# A nanobody against ThiS, side chain by side chain

We start with a nanobody of 121 residues, which lays its three CDR loops and part of its framework against the strands and loops of the sulfur carrier protein ThiS.

Here is the target: MQLTVNGEKKESQAKTIQALLDELGIESKVMAAAVNMNVIKKEQWENYKLEQNDKVEFLQFVGGGA

And here is the starting binder: QVQLVESGGGLVQAGGSLRLSCAASGFTSSIVIMGWYRQAPGKQRELVAAITSDGDTQYADFVKGRFTISRGNAKNTVYLQMNSLSVEDTAVYYCATLVQNRELERFLLYWGQGTQVTVSS

Modelled complex:
């Protein structure tokens, strides 16, 4: 499916927020995640299903957010 | 109109403690992450500690359990308790917040003015 991740379009096979983090190898750096401007609690990342064209923001304090 | 007001900096002897405070005001948006950075002369600004609105924390490796970040009950105040301070902790400490701005559909990073912490030997 096609996603927008931190403002960049990305083709991904990940179906959940957690799977996308694992694909990108960034989970240890990410403090918060939002999908379509809705902040998703960390406890829900494994079960939150991504949809085509979802806008995903991974938020870090060391240069990840804007 | 988001304003960050820092306090608690100053001069302290090595081995001593300080508590930094940062109050955020003037916002119509939700704060997602609050935290502290520091910058010593001639060095890059570096993360010290951060805390999310859900209470999750992150600390830099150099903290080694000496500092504790916490939120106030009002949710727009963050504290940094600094114990066992050494000369290497001397720096300007900056409060930082990441805020959701729904009108701009963006997450915006705000900085305080910084507060000087000086640790004497």
């Amino acid at each position: 499916m096609q996603l927008t991740v931190n403002g960049e379009k990305k083709e991904s096979q990940a179906k959940t927020i957690q799977a996308l983090l694992d694909e990108l190898g960034i989970e240890s750096k990410v403090m918060a995640a939002a999908v379509n401007m809705n902040v998703i609690k960390k406890e829900q990342w494994e079960n939150y299903k991504l949809e085509q064209n979802d806008k995903v923001e991974f938020l870090q304090f060391v240069g990840g957010g804007a | 109109q988001v304003q960050l007001v820092e306090s608690g900096g100053g001069l302290v002897q090595a081995g001593g403690s300080l508590r930094l405070s940062c109050a955020a005001s003037g916002f119509t948006s939700s704060i997602v992450i609050m935290g502290w950075y520091r910058q010593a002369p001639g060095k890059q600004r570096e993360l010290v500690a951060a805390i999310t609105s859900d209470g999750d924390t992150q600390y830099a490796d150099f903290v080694k359990g000496r500092f504790t970040i916490s939120r106030g009950n009002a949710k727009n105040t963050v504290y940094l308790q600094m114990n066992s301070l050494s000369v290497e902790d001397t720096a300007v400490y900056y409060c930082a917040t990441l805020v959701q701005n729904r009108e701009l559909e963006r997450f915006l990073l705000y900085w305080g003015q910084g507060t000087q912490v000086t640790v004497s030997s």

Every structure and outcome we discuss is a computed prediction, with nothing measured at the bench. Residues are numbered sequentially along each chain, so these are not standard antibody numbers.

The interface is mostly hydrophobic. The target's Phe61 sits among the binder's Ile33, Tyr37, Leu47, Ala50, Ala96 and Leu109, while CDR2 covers the target's Met31. In CDR3, Phe107 spreads across the target's Ala34, Met37, Val39, Glu57 and Leu59. We compare each mutant with the parent sequence, meaning the best design so far.

## CDR3 and its neighbours on the hydrophobic face

Changing Thr97 to Ile and Phe107 to Ile, both in CDR3, yields a binder predicted to grip less firmly than the parent sequence. Thr97 only grazes the target's Phe61, whereas Phe107 covers a broad patch. The mutant has no reliable pose to inspect, but a smaller, branched side chain plausibly covers that patch less well than a ring.

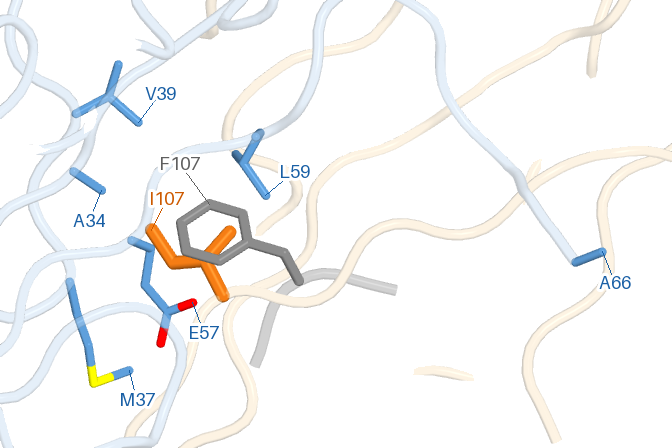
Phe107 to Ile beside the target's Ala34, Met37, Val39, Glu57 and Leu59, with the old side chain gray, the new one orange and target residues blue. These views use one predicted model apiece and draw its polar contacts as dashes; the text counts only contacts that most of the models share.

As for Val32 to Ile in CDR1, with Leu98 to Phe and Arg106 to Gly in CDR3, this mutant is modelled to bind more loosely. In the parent, Leu98 rests on the target's Leu59 and the other two make only glancing contact. The mutant cannot be placed with confidence, so crowding by the ring and a floppier loop from glycine both remain guesses.

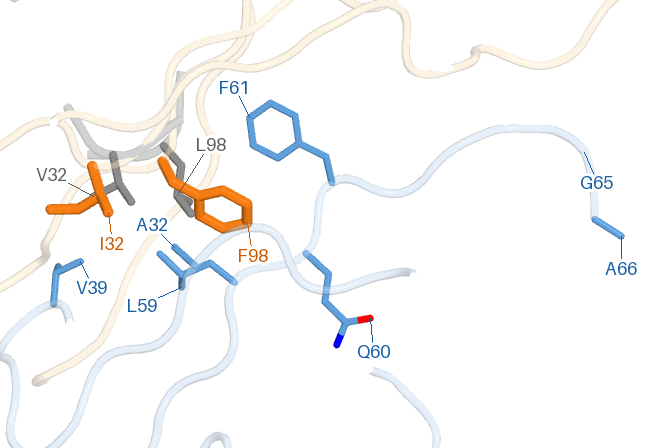
Leu98 to Phe and Val32 to Ile near the target's Ala32, Val39, Leu59 and Phe61.

Within CDR3, Thr97 to Val, Gln100 to Ser and Leu108 to Thr make predicted binding essentially no different. The short serine loses glutamine's hydrogen bond to the backbone of the target's Met37, while positions 97 and 108 stay peripheral. Phe107 loses its packing on the target's Val39, but new contacts may compensate, including a hydrogen bond from the binder's Arg102 to the target's Asn38. We keep the parent.

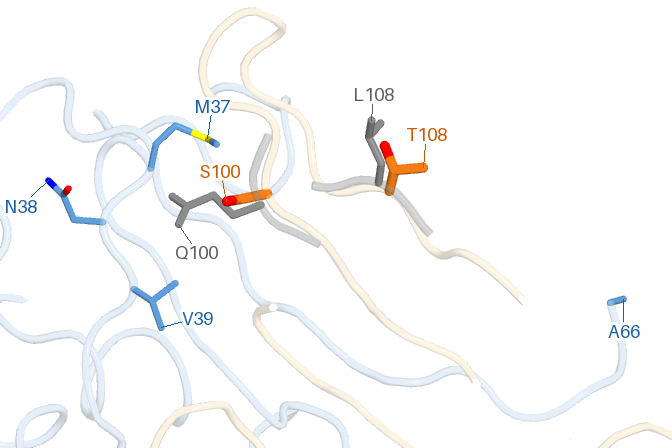
Gln100 to Ser and Leu108 to Thr, with the target's Met37, Asn38 and Val39.

The mutant carrying Val32 to Ile, Thr52 to Asn and Glu105 to Arg is expected to bind on par with the parent sequence. In CDR2, Asn52 still lies against the target's Met31 and adds a hydrogen bond to its backbone. Positions 32 and 105 only skim the target, before and after. The extra bond brings no net gain in this company, and the parent stays.

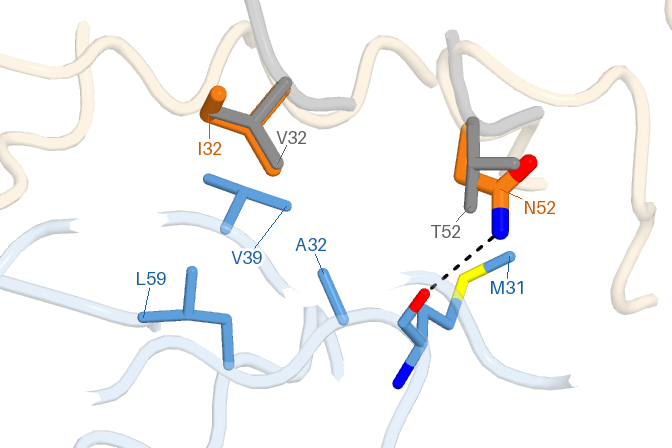
Val32 to Ile and Thr52 to Asn beside the target's Met31, Ala32, Val39 and Leu59.

Combining Ala50 to Leu, Ala96 to Met and Asn101 to Val yields a less firm predicted grip. Both alanines touch the target's Phe61, and Ala50 also meets its Met31, while Asn101 merely brushes its Met37. No dependable pose emerges. One reading is that two much longer side chains leave too little room for the target's ring.

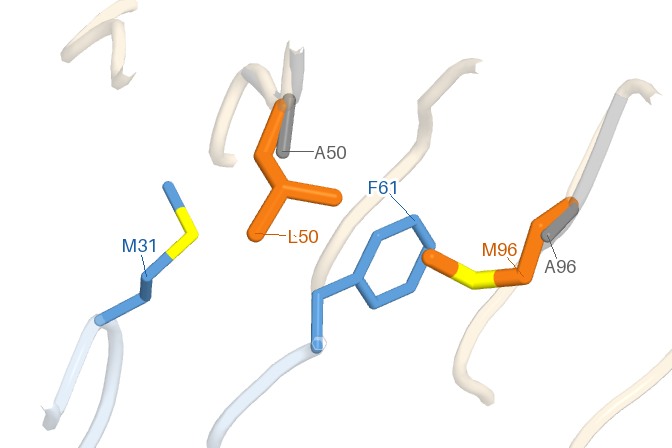
Ala50 to Leu and Ala96 to Met, laid onto the parent's pose, with the target's Met31 and Phe61.

With Ser53 to Phe in CDR2 and Leu98 to Ile in CDR3, the nanobody is predicted to bind more tightly. Ser53 has no lasting contact, but Phe53 reaches the target's Val39 and Lys41, whose long hydrocarbon stem can suit a ring. Ile98 keeps the target's Leu59 and adds its Phe61. Broader nonpolar packing probably explains the gain, though we cannot divide the credit. This mutant becomes the parent sequence.

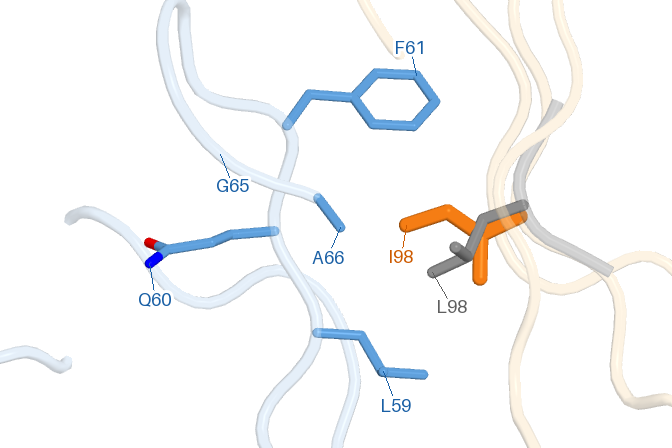
Leu98 to Ile beside the target's Leu59, Gln60 and Phe61.

Ala96 to Met with Glu105 to Val, both in CDR3, makes computed binding far weaker. In the parent, Ala96 lies against the target's Phe61 and Glu105 is at the fringe, near its Met37. The mutant's placement is uncertain. Met96 has now appeared in two losing mutants, which suggests it is too long for this spot, although it is never tested alone.

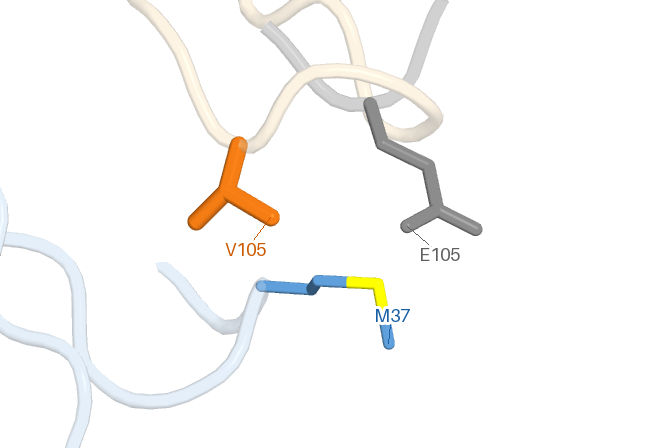
Glu105 to Val near the target's Met37.

The mutant with Arg106 to Tyr and Phe107 to Met is expected to show far weaker binding. Arg106 hardly meets the target's Met37, so suspicion falls on the loss of the well-packed Phe107. Methionine is hydrophobic but flexible, and may be a poor substitute for a flat ring. We have no trustworthy pose to check that against.

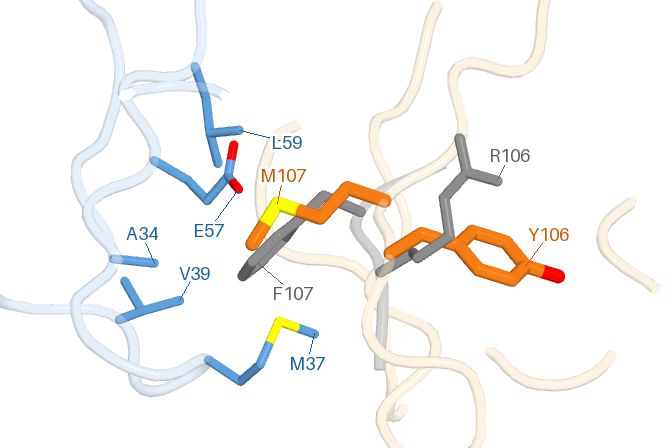
Phe107 to Met and Arg106 to Tyr, with the target's Ala34, Met37, Val39, Glu57 and Leu59.

Ala50 to Pro, Ile98 to Val and Phe107 to Leu yield a binder modelled to hold on less firmly. Leu107 retains only the target's Ala34 and Leu59, and positions 50 and 98 both let go of its Phe61. The whole pose shifts, and the binder's Tyr37 loses its hydrogen bond to the target's Val62 backbone. New contacts form, including a salt bridge from Asp56 to the target's Lys41, but apparently fail to repay the lost packing.

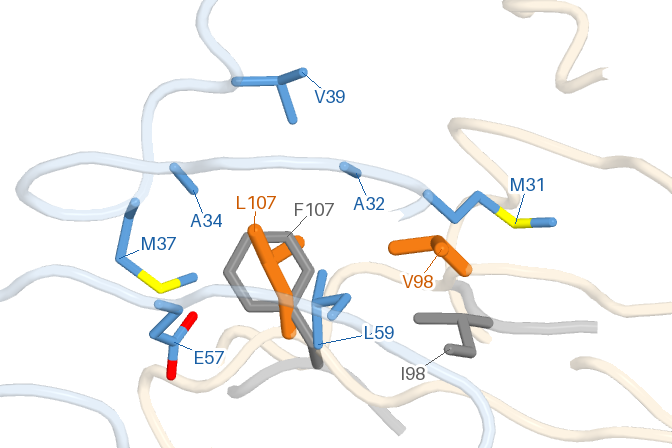
Phe107 to Leu and Ile98 to Val, with the target's Met31, Ala34, Met37, Val39 and Leu59.

Turning to Ile33 to Leu, Gln100 to Gly and Arg106 to Ile, we find predicted binding much like the parent's. In CDR1, Leu33 keeps the target's Met31, Leu59 and Phe61, trading its Ala32 for Gln60. Position 106 remains marginal. Gly100 gives up the hydrogen bond to the target's Met37, again suggesting that this bond is dispensable. We carry none of these forward.

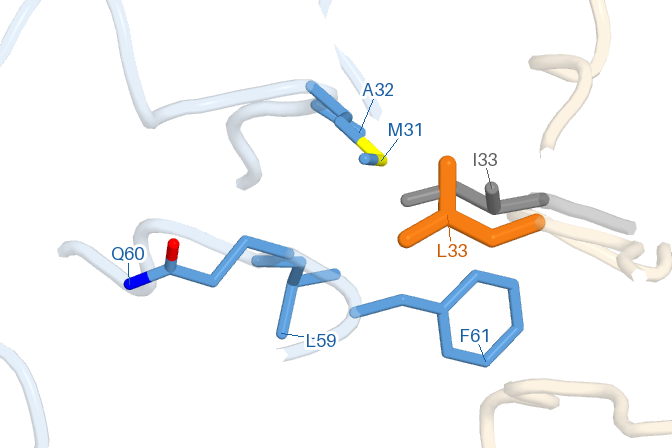
Ile33 to Leu among the target's Met31, Ala32, Leu59, Gln60 and Phe61.

## The target's lysines and the rim of the interface

Asp56 to Tyr in CDR2, with Glu103 to Arg and Leu109 to Gln in CDR3, makes predicted binding stronger. Tyr56 replaces a salt bridge to the target's Lys42 with packing on the same lysine. Gln109 keeps the target's Phe61 and adds both packing on its Val62 and a hydrogen bond to that backbone, something leucine's side chain cannot offer. Position 103 has no stable contact either way. Either new interaction could contribute, and all three mutations enter the parent sequence.

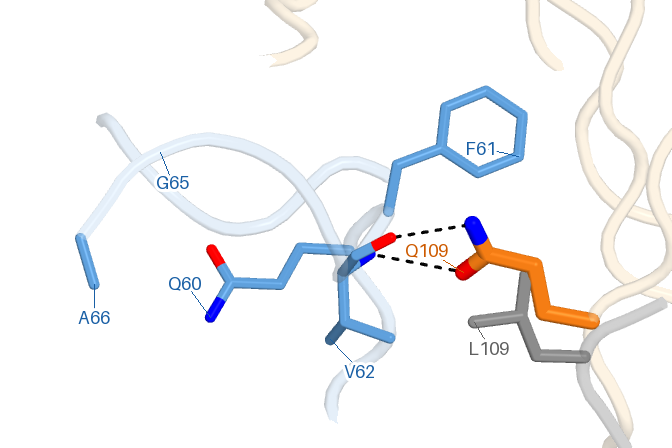
Leu109 to Gln beside the target's Gln60, Phe61 and Val62.

The CDR2 mutant with Asp54 to Glu and Tyr56 to Asp is expected to bind more weakly than this new parent. Glu54 still touches the target's Lys41 but loses aspartate's hydrogen bond to the backbone of its Lys42. Asp56 returns without its former salt bridge, and the binder's Phe53 comes off Lys41. The loop seems to fit the lysines less well.

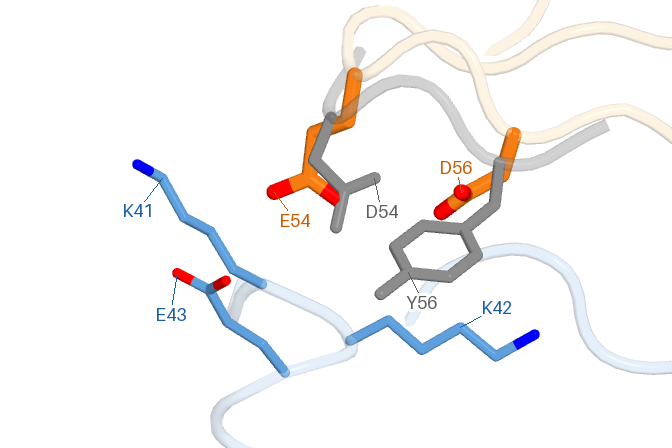
Asp54 to Glu and Tyr56 to Asp beside the target's Lys41, Lys42 and Glu43.

Met34 to Ile in CDR1 and Glu105 to Tyr in CDR3 yield a binder predicted to grip about as firmly. Position 34 scarcely reaches the target's Phe61 with either side chain, and Tyr105 only brushes its Met37 and Lys55. Little changes at the interface, and we stay with the parent.

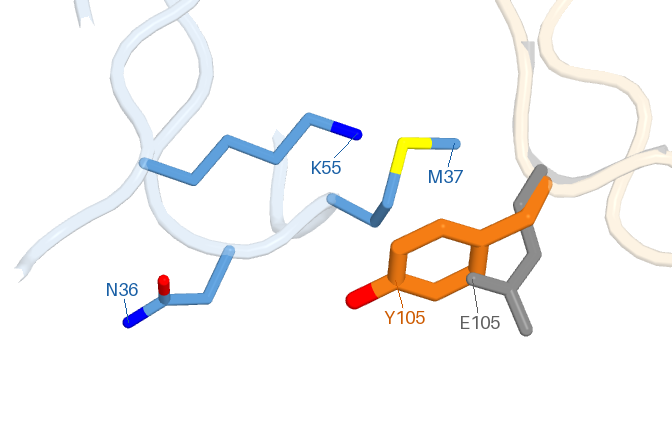
Glu105 to Tyr near the target's Asn36, Met37 and Lys55.

For Gly35 to Asp, Asp54 to Trp and Arg106 to Tyr, the prediction is much looser binding. Without a credible pose, we reason from the parent. Gly35 in CDR1 lies just within reach of the target's Phe61, so aspartate might bury a charge there. Tryptophan could disrupt the fit of position 54 against the target's Lys41 and Lys42. Tyr106 also appeared in an earlier large loss, so we cannot excuse it.

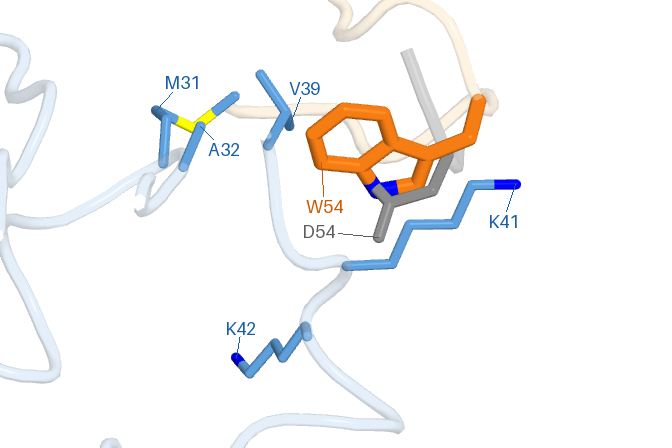
Asp54 to Trp, with the target's Met31, Val39, Lys41 and Lys42.

Tyr56 to Leu with Phe107 to Val makes modelled binding far weaker. Two rings disappear together, one from the target's Lys42 and one from the patch around its Ala34 and Leu59. The new contacts cannot be read reliably, but the result fits a preference for phenylalanine at position 107.

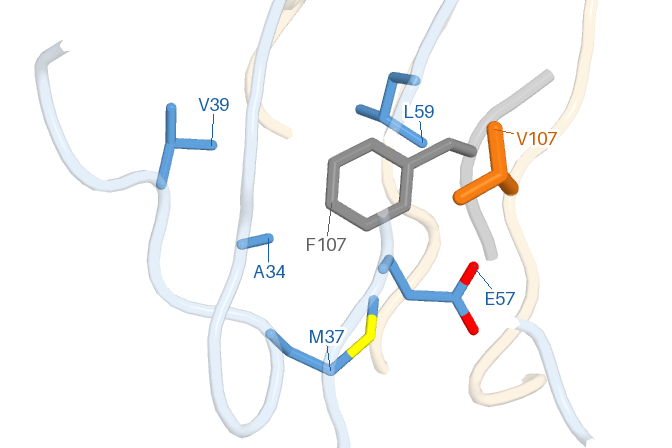
Phe107 to Val against the target's Ala34, Met37, Val39, Glu57 and Leu59.

The mutant with Asp54 to Glu and Glu105 to Met is expected to show weaker binding. This time Glu54 keeps the hydrogen bond to the target's Lys42, and Met105 gains packing on its Met37. Yet the binder's Phe53 again loses the target's Lys41. Both Glu54 mutants share that loss, so the extra methylene may unsettle the neighbouring ring.

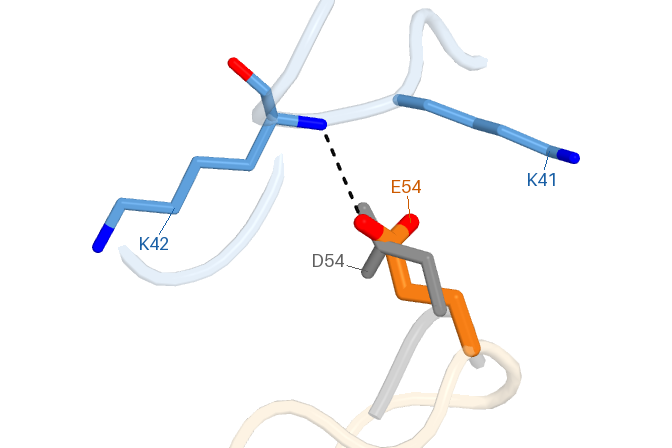
Asp54 to Glu beside the target's Lys41 and Lys42.

## Around the target's Val39 and Phe61

Val32 to Trp and Met34 to Tyr, both in CDR1, yield a far less firm predicted grip. Their own contacts look unchanged, with position 32 on the target's Val39 and position 34 grazing its Phe61. Elsewhere, the binder's Ile33 loses the target's Ala32, and Phe53 and Asp54 lose its Lys41. The added bulk may displace these neighbours, and a new backbone hydrogen bond from Glu105 to the target's Lys55 does not appear to compensate.

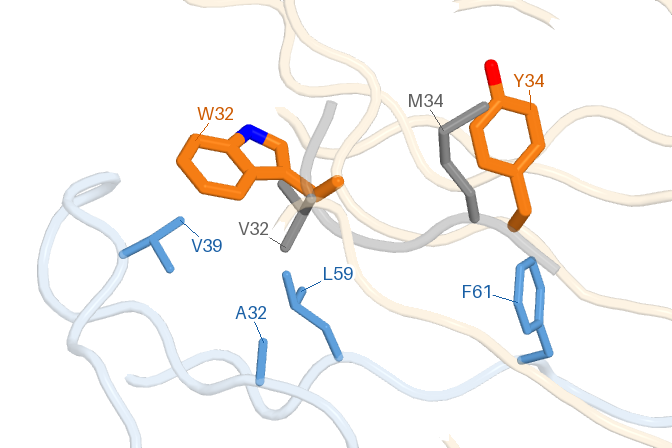
Val32 to Trp and Met34 to Tyr, with the target's Ala32, Val39, Leu59 and Phe61.

With Ala96 to Val and Glu105 to Arg in CDR3, the nanobody is computed to bind more tightly. Val96 sits on the target's Phe61 as alanine does, and Arg105 stays at the edge of its Met37, so the contacts alone do not explain the gain. Compact valine may fill space where methionine is too long, but the charge reversal could also matter. We keep both mutations.

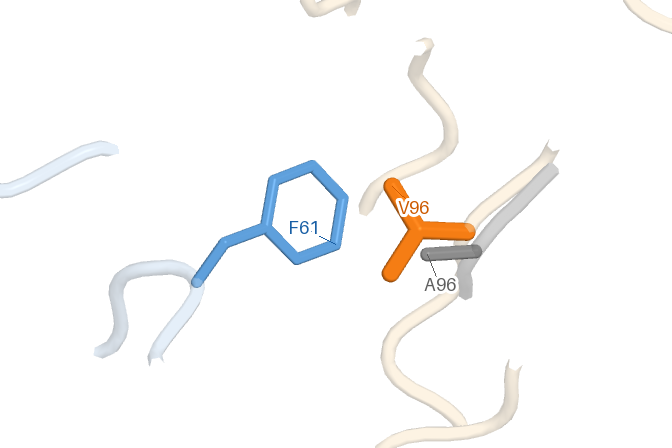
Ala96 to Val against the target's Phe61.

## The whole interface

That mutant is our best design, and it is predicted to bind far better than the start. It carries Ser53 to Phe, Asp56 to Tyr, Ala96 to Val, Leu98 to Ile, Glu103 to Arg, Glu105 to Arg and Leu109 to Gln.

Here is its sequence: QVQLVESGGGLVQAGGSLRLSCAASGFTSSIVIMGWYRQAPGKQRELVAAITFDGYTQYADFVKGRFTISRGNAKNTVYLQMNSLSVEDTAVYYCVTIVQNRRLRRFLQYWGQGTQVTVSS

The interface is modelled with confidence, and the framework's Gln44 and Arg45 now meet Gly65 in the target's tail.

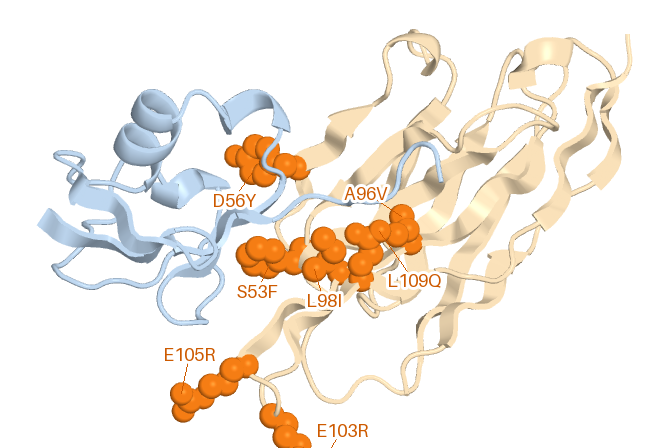
The final complex, with the target pale blue, the binder pale orange and side chains that differ from the start as orange spheres.

So what does ThiS want from a binder? Our mutations come in groups, so each preference is an inference. The predictions favor a snug hydrophobic pocket for the target's Phe61, built from the binder's Ile33, Tyr37, Ala50, Val96 and Ile98, with leucine tolerated at 33. At its rim, Gln109 offers an amide to the target's Val62 backbone.

They also favor aromatic rings on the binder: Phe107 across the patch around the target's Ala34 and Leu59, Phe53 on its Val39 and Lys41, and Tyr56 on its Lys42. The short Asp54 suits that lysine's backbone, while binder positions 100 and 105 appear more forgiving.

The predictions argue against replacing Phe107 with an aliphatic side chain, lengthening Asp54, or putting large rings at binder positions 32 and 34 together. Around the pocket, they caution against leucine or proline at 50, methionine at 96 and aspartate at 35. The favored binder keeps compact side chains close to the target's Phe61 and lays its own rings across the surrounding surface.